# Shaping a minibinder for U6 snRNA phosphodiesterase 1

The target, U6 snRNA phosphodiesterase 1 from Mucorineae: MPKLPSFFDKPESAKTDNSRDHQGRVRTVPHQHDSWATYVYCKVELSHELLALHPYLKDAEMLPEQHISLSRPVYLRKYQLTPFTRSIKAALRDIQRFDVSFAQISHLTNDEKTRSFLTLEIGHGYNQLHKCMKFVDNVMREYHKPIFYDPPRFHASFAWSLKQSTIASIRIPPHVIEQIVSNVFSIDKVYVKMGNRLETVSLD

The starting binder, 77 residues long: NDDEALRAMVAQMSDEELKALIEQVIQLLLRTGPNSRRGRRLRRLLKMAQRELLERRMRRNGIEPFDGEDDDFPPQQ

Structure prediction before any mutation:
Amino acid sequence: MPKLPSFFDKPESAKTDNSRDHQGRVRTVPHQHDSWATYVYCKVELSHELLALHPYLKDAEMLPEQHISLSRPVYLRKYQLTPFTRSIKAALRDIQRFDVSFAQISHLTNDEKTRSFLTLEIGHGYNQLHKCMKFVDNVMREYHKPIFYDPPRFHASFAWSLKQSTIASIRIPPHVIEQIVSNVFSIDKVYVKMGNRLETVSLD
Amino acid sequence: NDDEALRAMVAQMSDEELKALIEQVIQLLLRTGPNSRRGRRLRRLLKMAQRELLERRMRRNGIEPFDGEDDDFPPQQ
Repeated sequence: MPKLPSFFDKPESAKTDNSRDHQGRVRTVPHQHDSWATYVYCKVELSHELLALHPYLKDAEMLPEQHISLSRPVYLRKYQLTPFTRSIKAALRDIQRFDVSFAQISHLTNDEKTRSFLTLEIGHGYNQLHKCMKFVDNVMREYHKPIFYDPPRFHASFAWSLKQSTIASIRIPPHVIEQIVSNVFSIDKVYVKMGNRLETVSLD
Repeated sequence: NDDEALRAMVAQMSDEELKALIEQVIQLLLRTGPNSRRGRRLRRLLKMAQRELLERRMRRNGIEPFDGEDDDFPPQQ
């Protein structure tokens, strides 16, 4: 078992994000050079909830972060990144921060059926997320990009597997679900990730 | 710098060692409370280890990396 470094008892320093870019093989079509995968989303911090869920995940793996998508992934050119961010910030400028809670656990599988997820479905706060999404959709229309799903199914995925059967076999006891659905989470930021760039929009 | 040291440590570990680290950190969080200062640092390490395993799995399977927000699933019909 690896030992944890002693500096875990030190105060946290100012955050420095120096993540290495993945050096995977680039599929070089000219459009990929100037094609920036862009995501607009909220975050939730699941801490006690993940600890309560962990014993039941079997072979599924926990996701490192839990996000609530407000957009489909869209692809922008480099010159669009700054004006897109400004448009998102302007579109959301009057949105007040709000709370969300979850209603249930669901299973999702991607269209290609290569990845399956366990997810927490939003209950309280749906209308506020929907309002945010509609403003984001207006920006997407300006950029001639697809808008989000209608009706939206807001959720925060917390575990995944390459095998749908792994996800289908997981049973979370009702008392764990009841504990989680009683919790409230604050939404005070919207994130815009564009390739390796991350911008935040603070909500009032 | 602490985060750089943690990333370097995580990068050197095998998949098996990373899984063991993840279990160890979860057990520490159960005893520490995840919202304390120490708990927040442990959660950062947890995220780093989970991200490394995820990225390794993606490389091995030829799947494009997702950044934890790859939730573009159509509503169930």

Let's begin with the site. The binder had three helices and an acidic tail. Its helices met the target's N-terminal segment around F7 and F8, a target helix bearing L51 and H54, and a patch around target P64 and W160. The tail ran past target K193, F117 and Y149.

All structures and binding outcomes here were computed, not measured. Each candidate carried binder mutations made on the running best and was compared with it.

## A5R

According to the prediction, the A5R variant bound about as well as the running best, the starting design, which stayed. In helix 1, arginine kept alanine's contact with target F7 and added a salt bridge to target E12. But the pose shifted, and binder D2 and L6 lost contacts, perhaps offsetting the new charge pair.

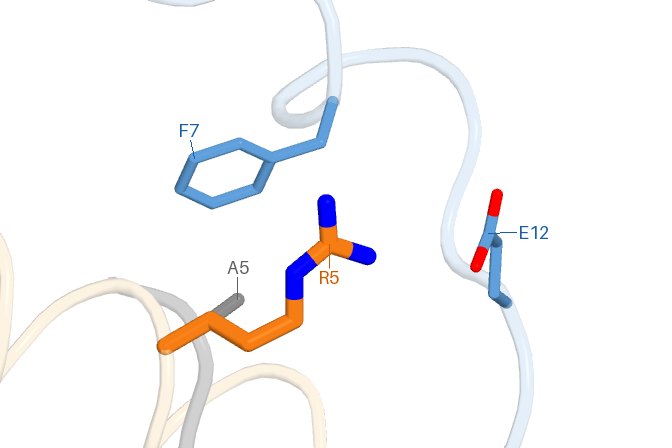
A5R beside target F7 and E12, with the old side chain gray, the new one orange and target residues blue. The close-ups each come from a single predicted structure, whose polar contacts are dashed; a bond that most other predictions lack is treated as absent in the text.

## L6M, R7K, R57L and E69D

Following L6M, R7K, R57L and E69D, predicted binding was weaker. Binder L6 had rested on target P5, F7 and F8, while R7 had no steady partner. Binder R57 had paired with target E61, and the backbone of E69 had hydrogen-bonded to target H67. The candidate found no reliable pose, so no single mutation could be blamed.

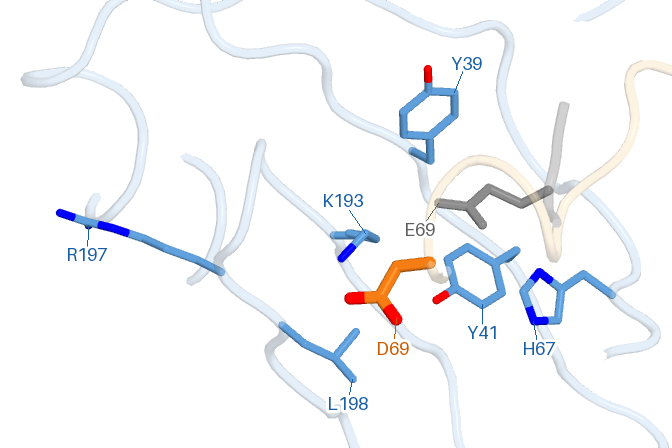
E69D, overlaid on the earlier design's pose, with target Y39, Y41, H67 and K193.

## Q76F

Q76F likely disfavored complex formation. Near the tail's end, glutamine had only grazed target R153. Phenylalanine offered a large nonpolar surface, but the modelled placement became uncertain, and that faint original contact did not explain why.

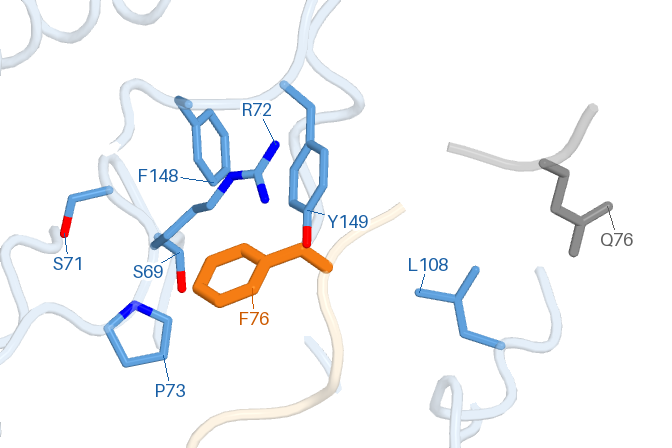
Q76F, overlaid on the earlier design's pose, near target P73, L108, F148 and Y149.

## R41Q and D67S

The R41Q and D67S variant behaved as a compromised binder in the prediction, with no dependable pose. In helix 3, R41 had lain against target F7 and F8 and hydrogen-bonded to the backbone of target F7 and K10. In the tail, D67 had touched target K193. Both replacements were shorter and uncharged, so lost reach or lost charge may have mattered.

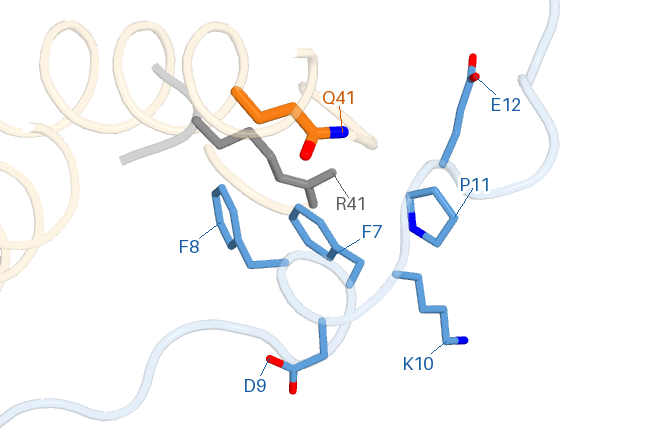
R41Q beside target F7, F8 and K10.

## L6Y

L6Y was predicted to enhance affinity for the target, and it became the running best. Leucine in helix 1 had touched target P5, F7 and F8; tyrosine settled on F8 alone. The pose shifted, bringing binder F66 onto target W160 and taking binder R37 off target P11. Notice that position 6 now had fewer partners. An aromatic ring may simply have suited this phenylalanine-rich surface better.

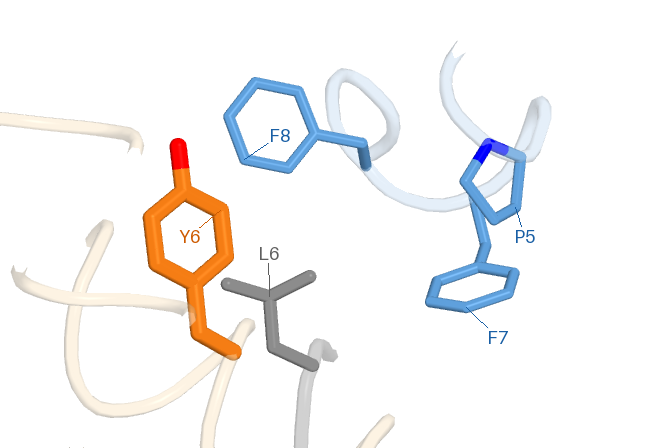
L6Y with target P5, F7 and F8.

## I63V

With I63V, predicted binding suffered. Just beyond helix 3, isoleucine had nestled against target R115, W160 and L162. Valine was only one carbon smaller, yet the candidate had no well-defined pose. That extra reach may have helped seat the start of the tail.

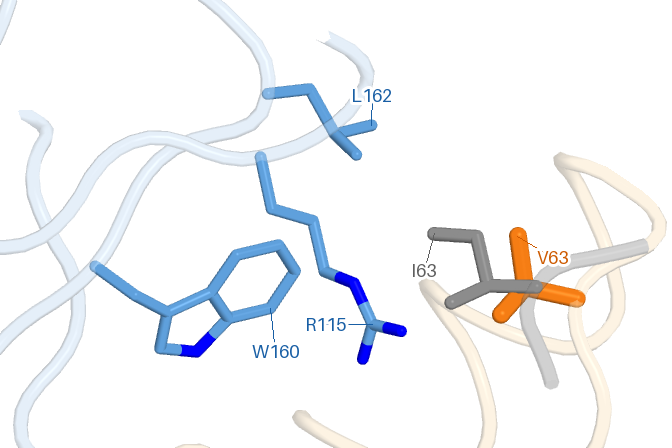
I63V with target R115, W160 and L162.

## Q27K

According to the prediction, the Q27K variant bound far worse than the running best and could not be placed with confidence. Glutamine in helix 2 had no lasting target contact, so no broken interaction accounted for this. An added positive charge may have been unwelcome here.

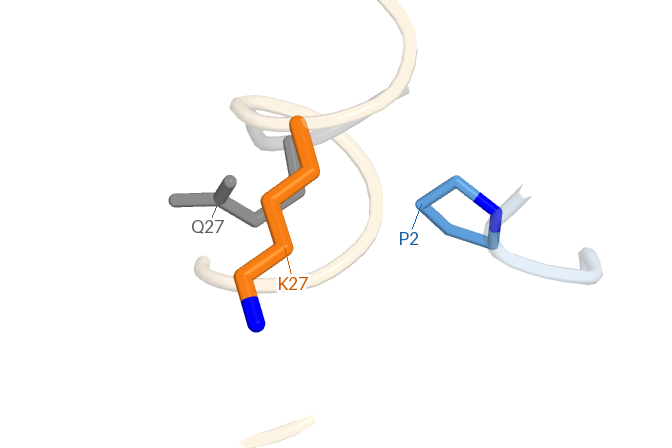
Q27K near target P2.

## K19R and R57I

Following K19R and R57I, the binder was predicted to bind more strongly, and both were carried forward. In helix 3, isoleucine gave up arginine's salt bridge to target E61 but lay against target E61, W160 and L162. In helix 2, where lysine had no steady partner, R19 now paired with that same glutamate.

So the salt bridge changed hands as the pose shifted, leaving a nonpolar residue on a largely nonpolar patch. That division of labor could explain the gain, though neither mutation was tested alone.

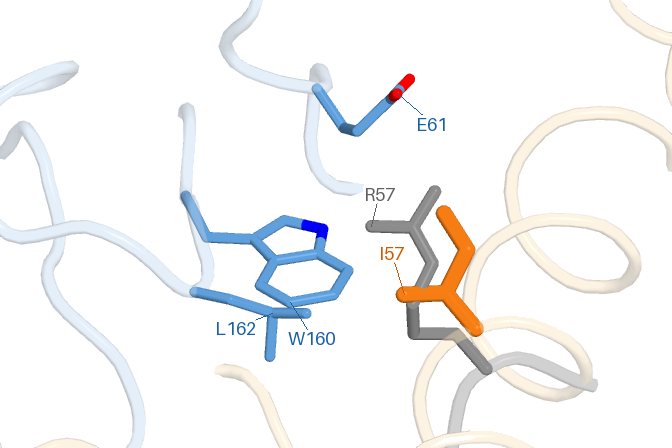
R57I with target E61, W160 and L162.

## L30S and I57V

L30S with I57V likely disfavored complex formation by a wide margin. In helix 2, leucine had pressed against target L51, which serine hardly reached. Valine at 57 kept target W160 and L162 but lost E61. Both mutations removed nonpolar bulk, plausibly loosening the fit at separate patches.

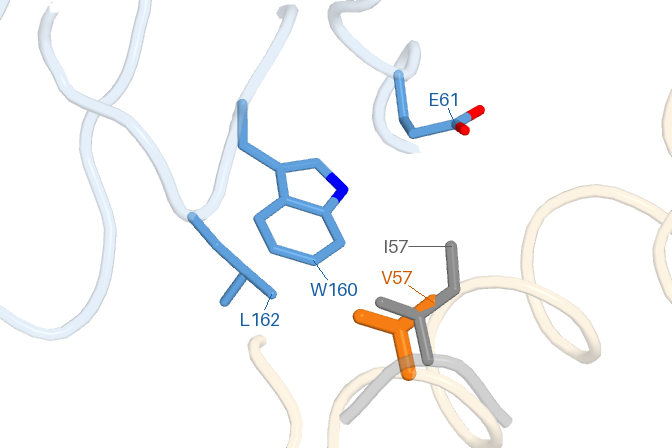
I57V with target E61, W160 and L162.

## E23R and R43P

The E23R and R43P variant behaved as a poorer binder in the model. Binder E23 had hydrogen-bonded to target H54, while binder R43 had paired with target E45 and touched S47. Neither replacement held a steady contact, and the pose moved. Beyond the lost polar interactions, proline may have disturbed helix 3, since it cannot donate a backbone hydrogen bond.

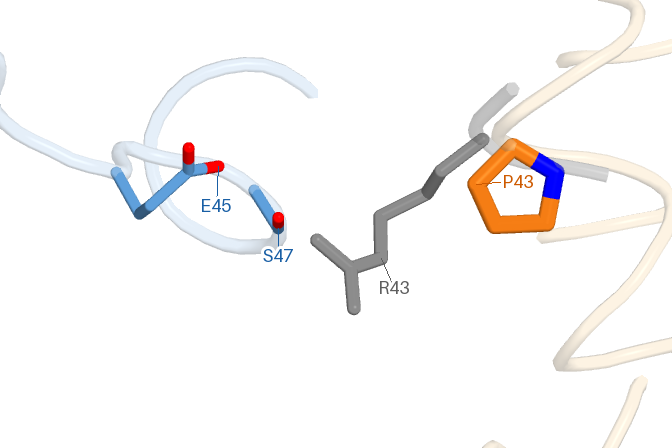
R43P with target E45 and S47.

## D2I, M9K, L29K and E64Q

D2I, M9K, L29K and E64Q together were predicted to reduce affinity sharply, leaving no trustworthy pose. Binder D2 had touched target P11, and binder E64 had no regular partner. Binder M9 and L29 had covered target F7 and L51, respectively. Putting lysines against those hydrophobic residues was a plausible cause, but the mutations were not separated.

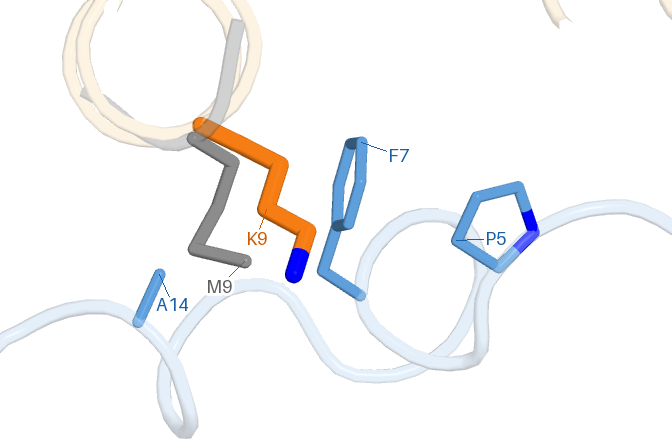
M9K, overlaid on the earlier design's pose, with target P5, F7 and A14.

## L29F

As for L29F, computed binding declined. The ring in helix 2 kept leucine's contact with target L51 and also reached target S47. However, the pose shifted, and binder M9, L21 and Q27 lost contacts with the target's N-terminal segment. Extra bulk here seemed to cost the fit elsewhere.

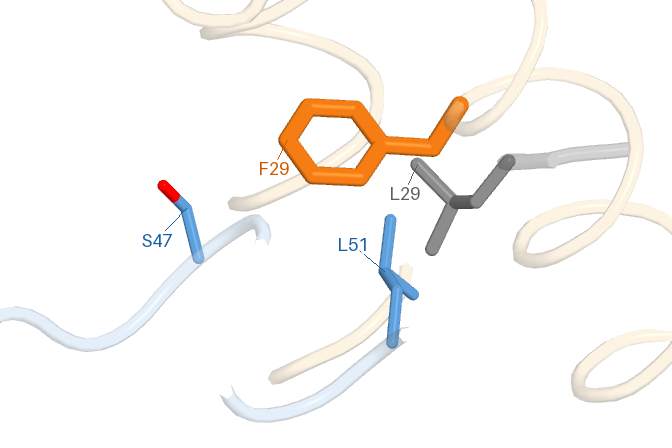
L29F with target S47 and L51.

## I26T and L53Y

According to the prediction, the I26T and L53Y variant bound much worse than the running best, without a settled pose. In helix 2, I26 had leaned on target H54; in helix 3, L53 had just brushed target E61. Threonine reduced the nonpolar surface and tyrosine added bulk, and either could have upset the fit.

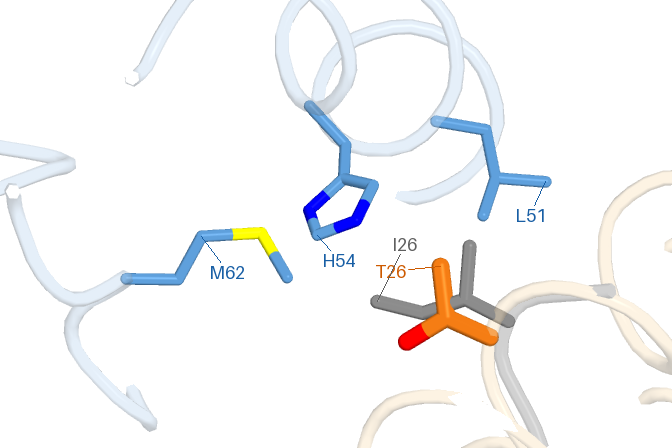
I26T, overlaid on the earlier design's pose, with target L51, H54 and M62.

## L54M, E69D, P74D and P75F

Following L54M, E69D, P74D and P75F, predicted binding was far stronger, and this candidate became the running best. Methionine in helix 3 kept leucine's contacts with target P64 and W160, and D69 kept the salt bridge to target K193.

The contacts changed more near the tail's end. Binder P74 had sat on target F117; aspartate instead touched target P73 and hydrogen-bonded to target Y149, despite lying near the like-charged target D111. Binder P75 had touched target N110 and D111; phenylalanine spread across target L108, N110 and F117.

Removing the prolines may have freed the tail to lay a ring on this hydrophobic surface, though credit belonged to the whole set. E69D had also appeared in a weaker candidate, so its own effect remained unknown.

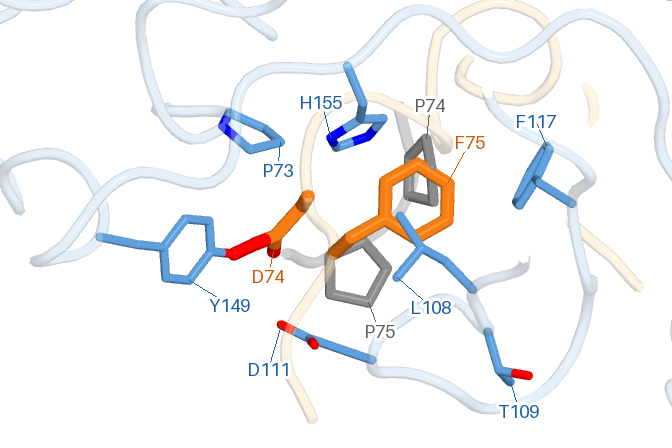
P75F and P74D with target P73, L108, D111, F117 and Y149.

## A5R and D67P

A5R with D67P likely disfavored complex formation strongly. Binder A5 now sat against target P11, A14 and K15. Arginine traded these for packing and a backbone hydrogen bond with target F7, plus a salt bridge to target E12. Neighboring binder D2, Y6 and M9 lost interactions. Position 67 only skimmed the target with either residue.

Remember that A5R alone had been about neutral earlier. Helix 1 may since have come to need a small residue there, or proline may have constrained the tail.

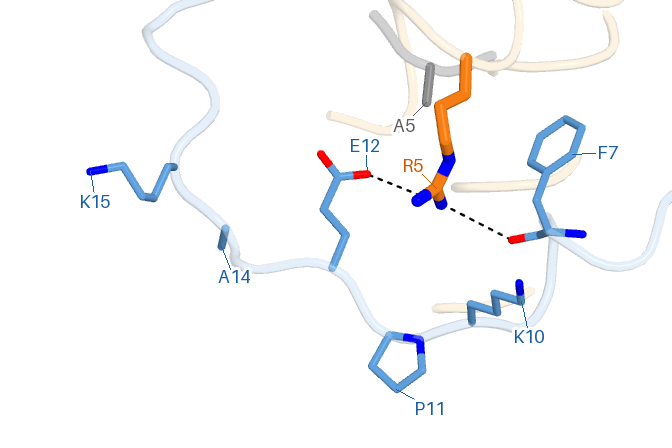
A5R with target F7, P11, E12, A14 and K15.

## Y6M

Variant Y6M behaved as a weaker binder in the prediction. Methionine still touched target F7 and F8, but tyrosine's hydrogen bond to the F8 backbone was gone. Binder D2 and M9 also lost target P11 and A14, respectively. Having now outperformed both leucine and methionine, tyrosine seemed to help position helix 1.

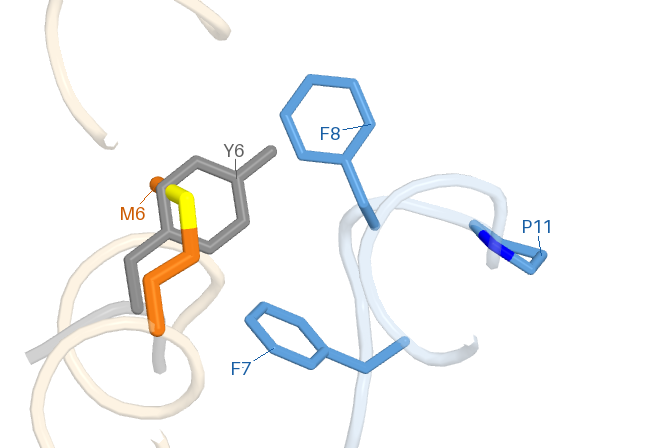
Y6M with target F7, F8 and P11.

## P34Q

P34Q was predicted to reduce affinity for the target. In the loop between helices 2 and 3, proline had fitted against target S47, H48 and L51. Glutamine touched only H48, adding a hydrogen bond to it, while binder N35 lost its bond to target S47. Proline's compact, rigid ring probably served this turn better.

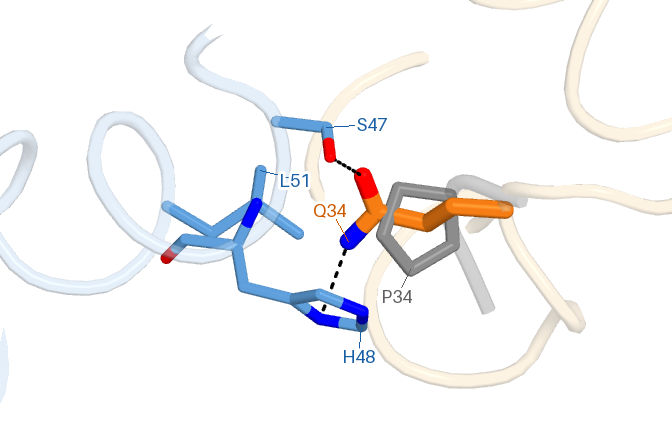
P34Q with target S47, H48 and L51.

## M58L

With M58L, predicted binding was essentially unaffected, and the running best stayed. In helix 3, leucine lay against target R115 and W160 just as methionine had, suggesting that either nonpolar side chain would serve. Some helix 1 contacts were lost or exchanged without a clear net effect.

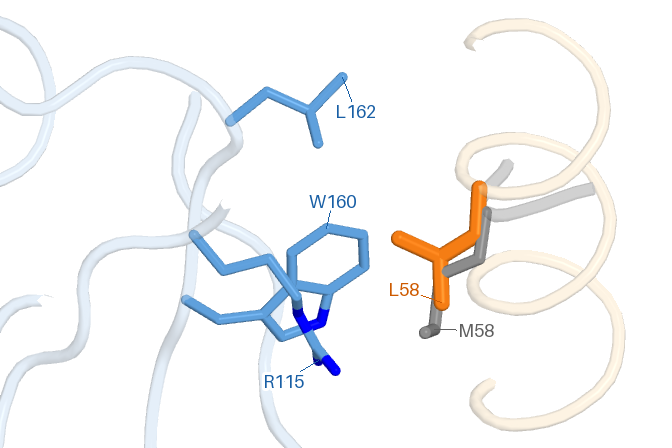
M58L with target R115, W160 and L162.

## The overall best and what the target wanted

The overall best carried L6Y, K19R, L54M, R57I, E69D, P74D and P75F. It had a confidently modelled interface and was predicted to bind far better than the start.

Its sequence: NDDEAYRAMVAQMSDEELRALIEQVIQLLLRTGPNSRRGRRLRRLLKMAQRELMERIMRRNGIEPFDGDDDDFDFQQ

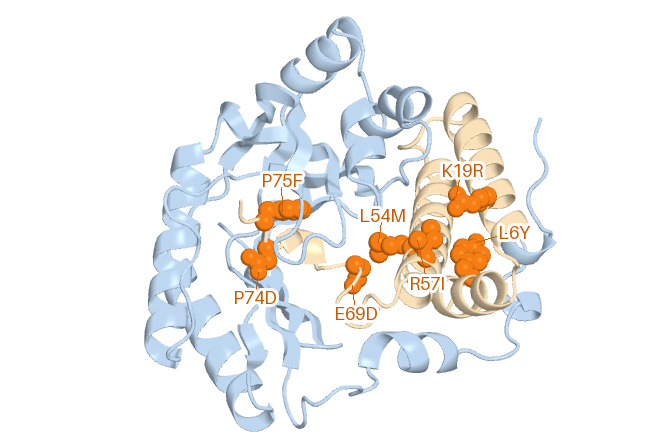
The whole final complex, with the target pale blue, the binder pale orange and side chains that differ from the start as orange spheres.

So what did the predictions favor? Around target F7 and F8, they favored tyrosine at binder position 6, supported by nonpolar M9, L42 and L45, with R41 bonding to the target backbone. At target L51 and H54, the preferred design kept nonpolar I26, L29 and L30, with proline at 34.

Around target W160, the predictions favored nonpolar side chains at binder 54, 57 and 58, with methionine or leucine acceptable at 58. Isoleucine had also beaten valine at 63. Polar partners bordered these patches: binder R19 for target E61, binder R43 and K47 for target E45, and binder E23 for target H54.

In the tail, the favored combination offered binder aspartates 69 to 71 to target K193 and R115, aspartate 74 to target Y149, and phenylalanine 75 to target L108 and F117.

The predictions argued against lysine at binder 27 and phenylalanine at 29 or 76. Less certainly, because these came in groups, they discouraged shrinking or charging the hydrophobic contacts and adding proline at 43 or 67. And a new salt bridge or hydrogen bond was no guarantee of a predicted gain when the surrounding packing was lost.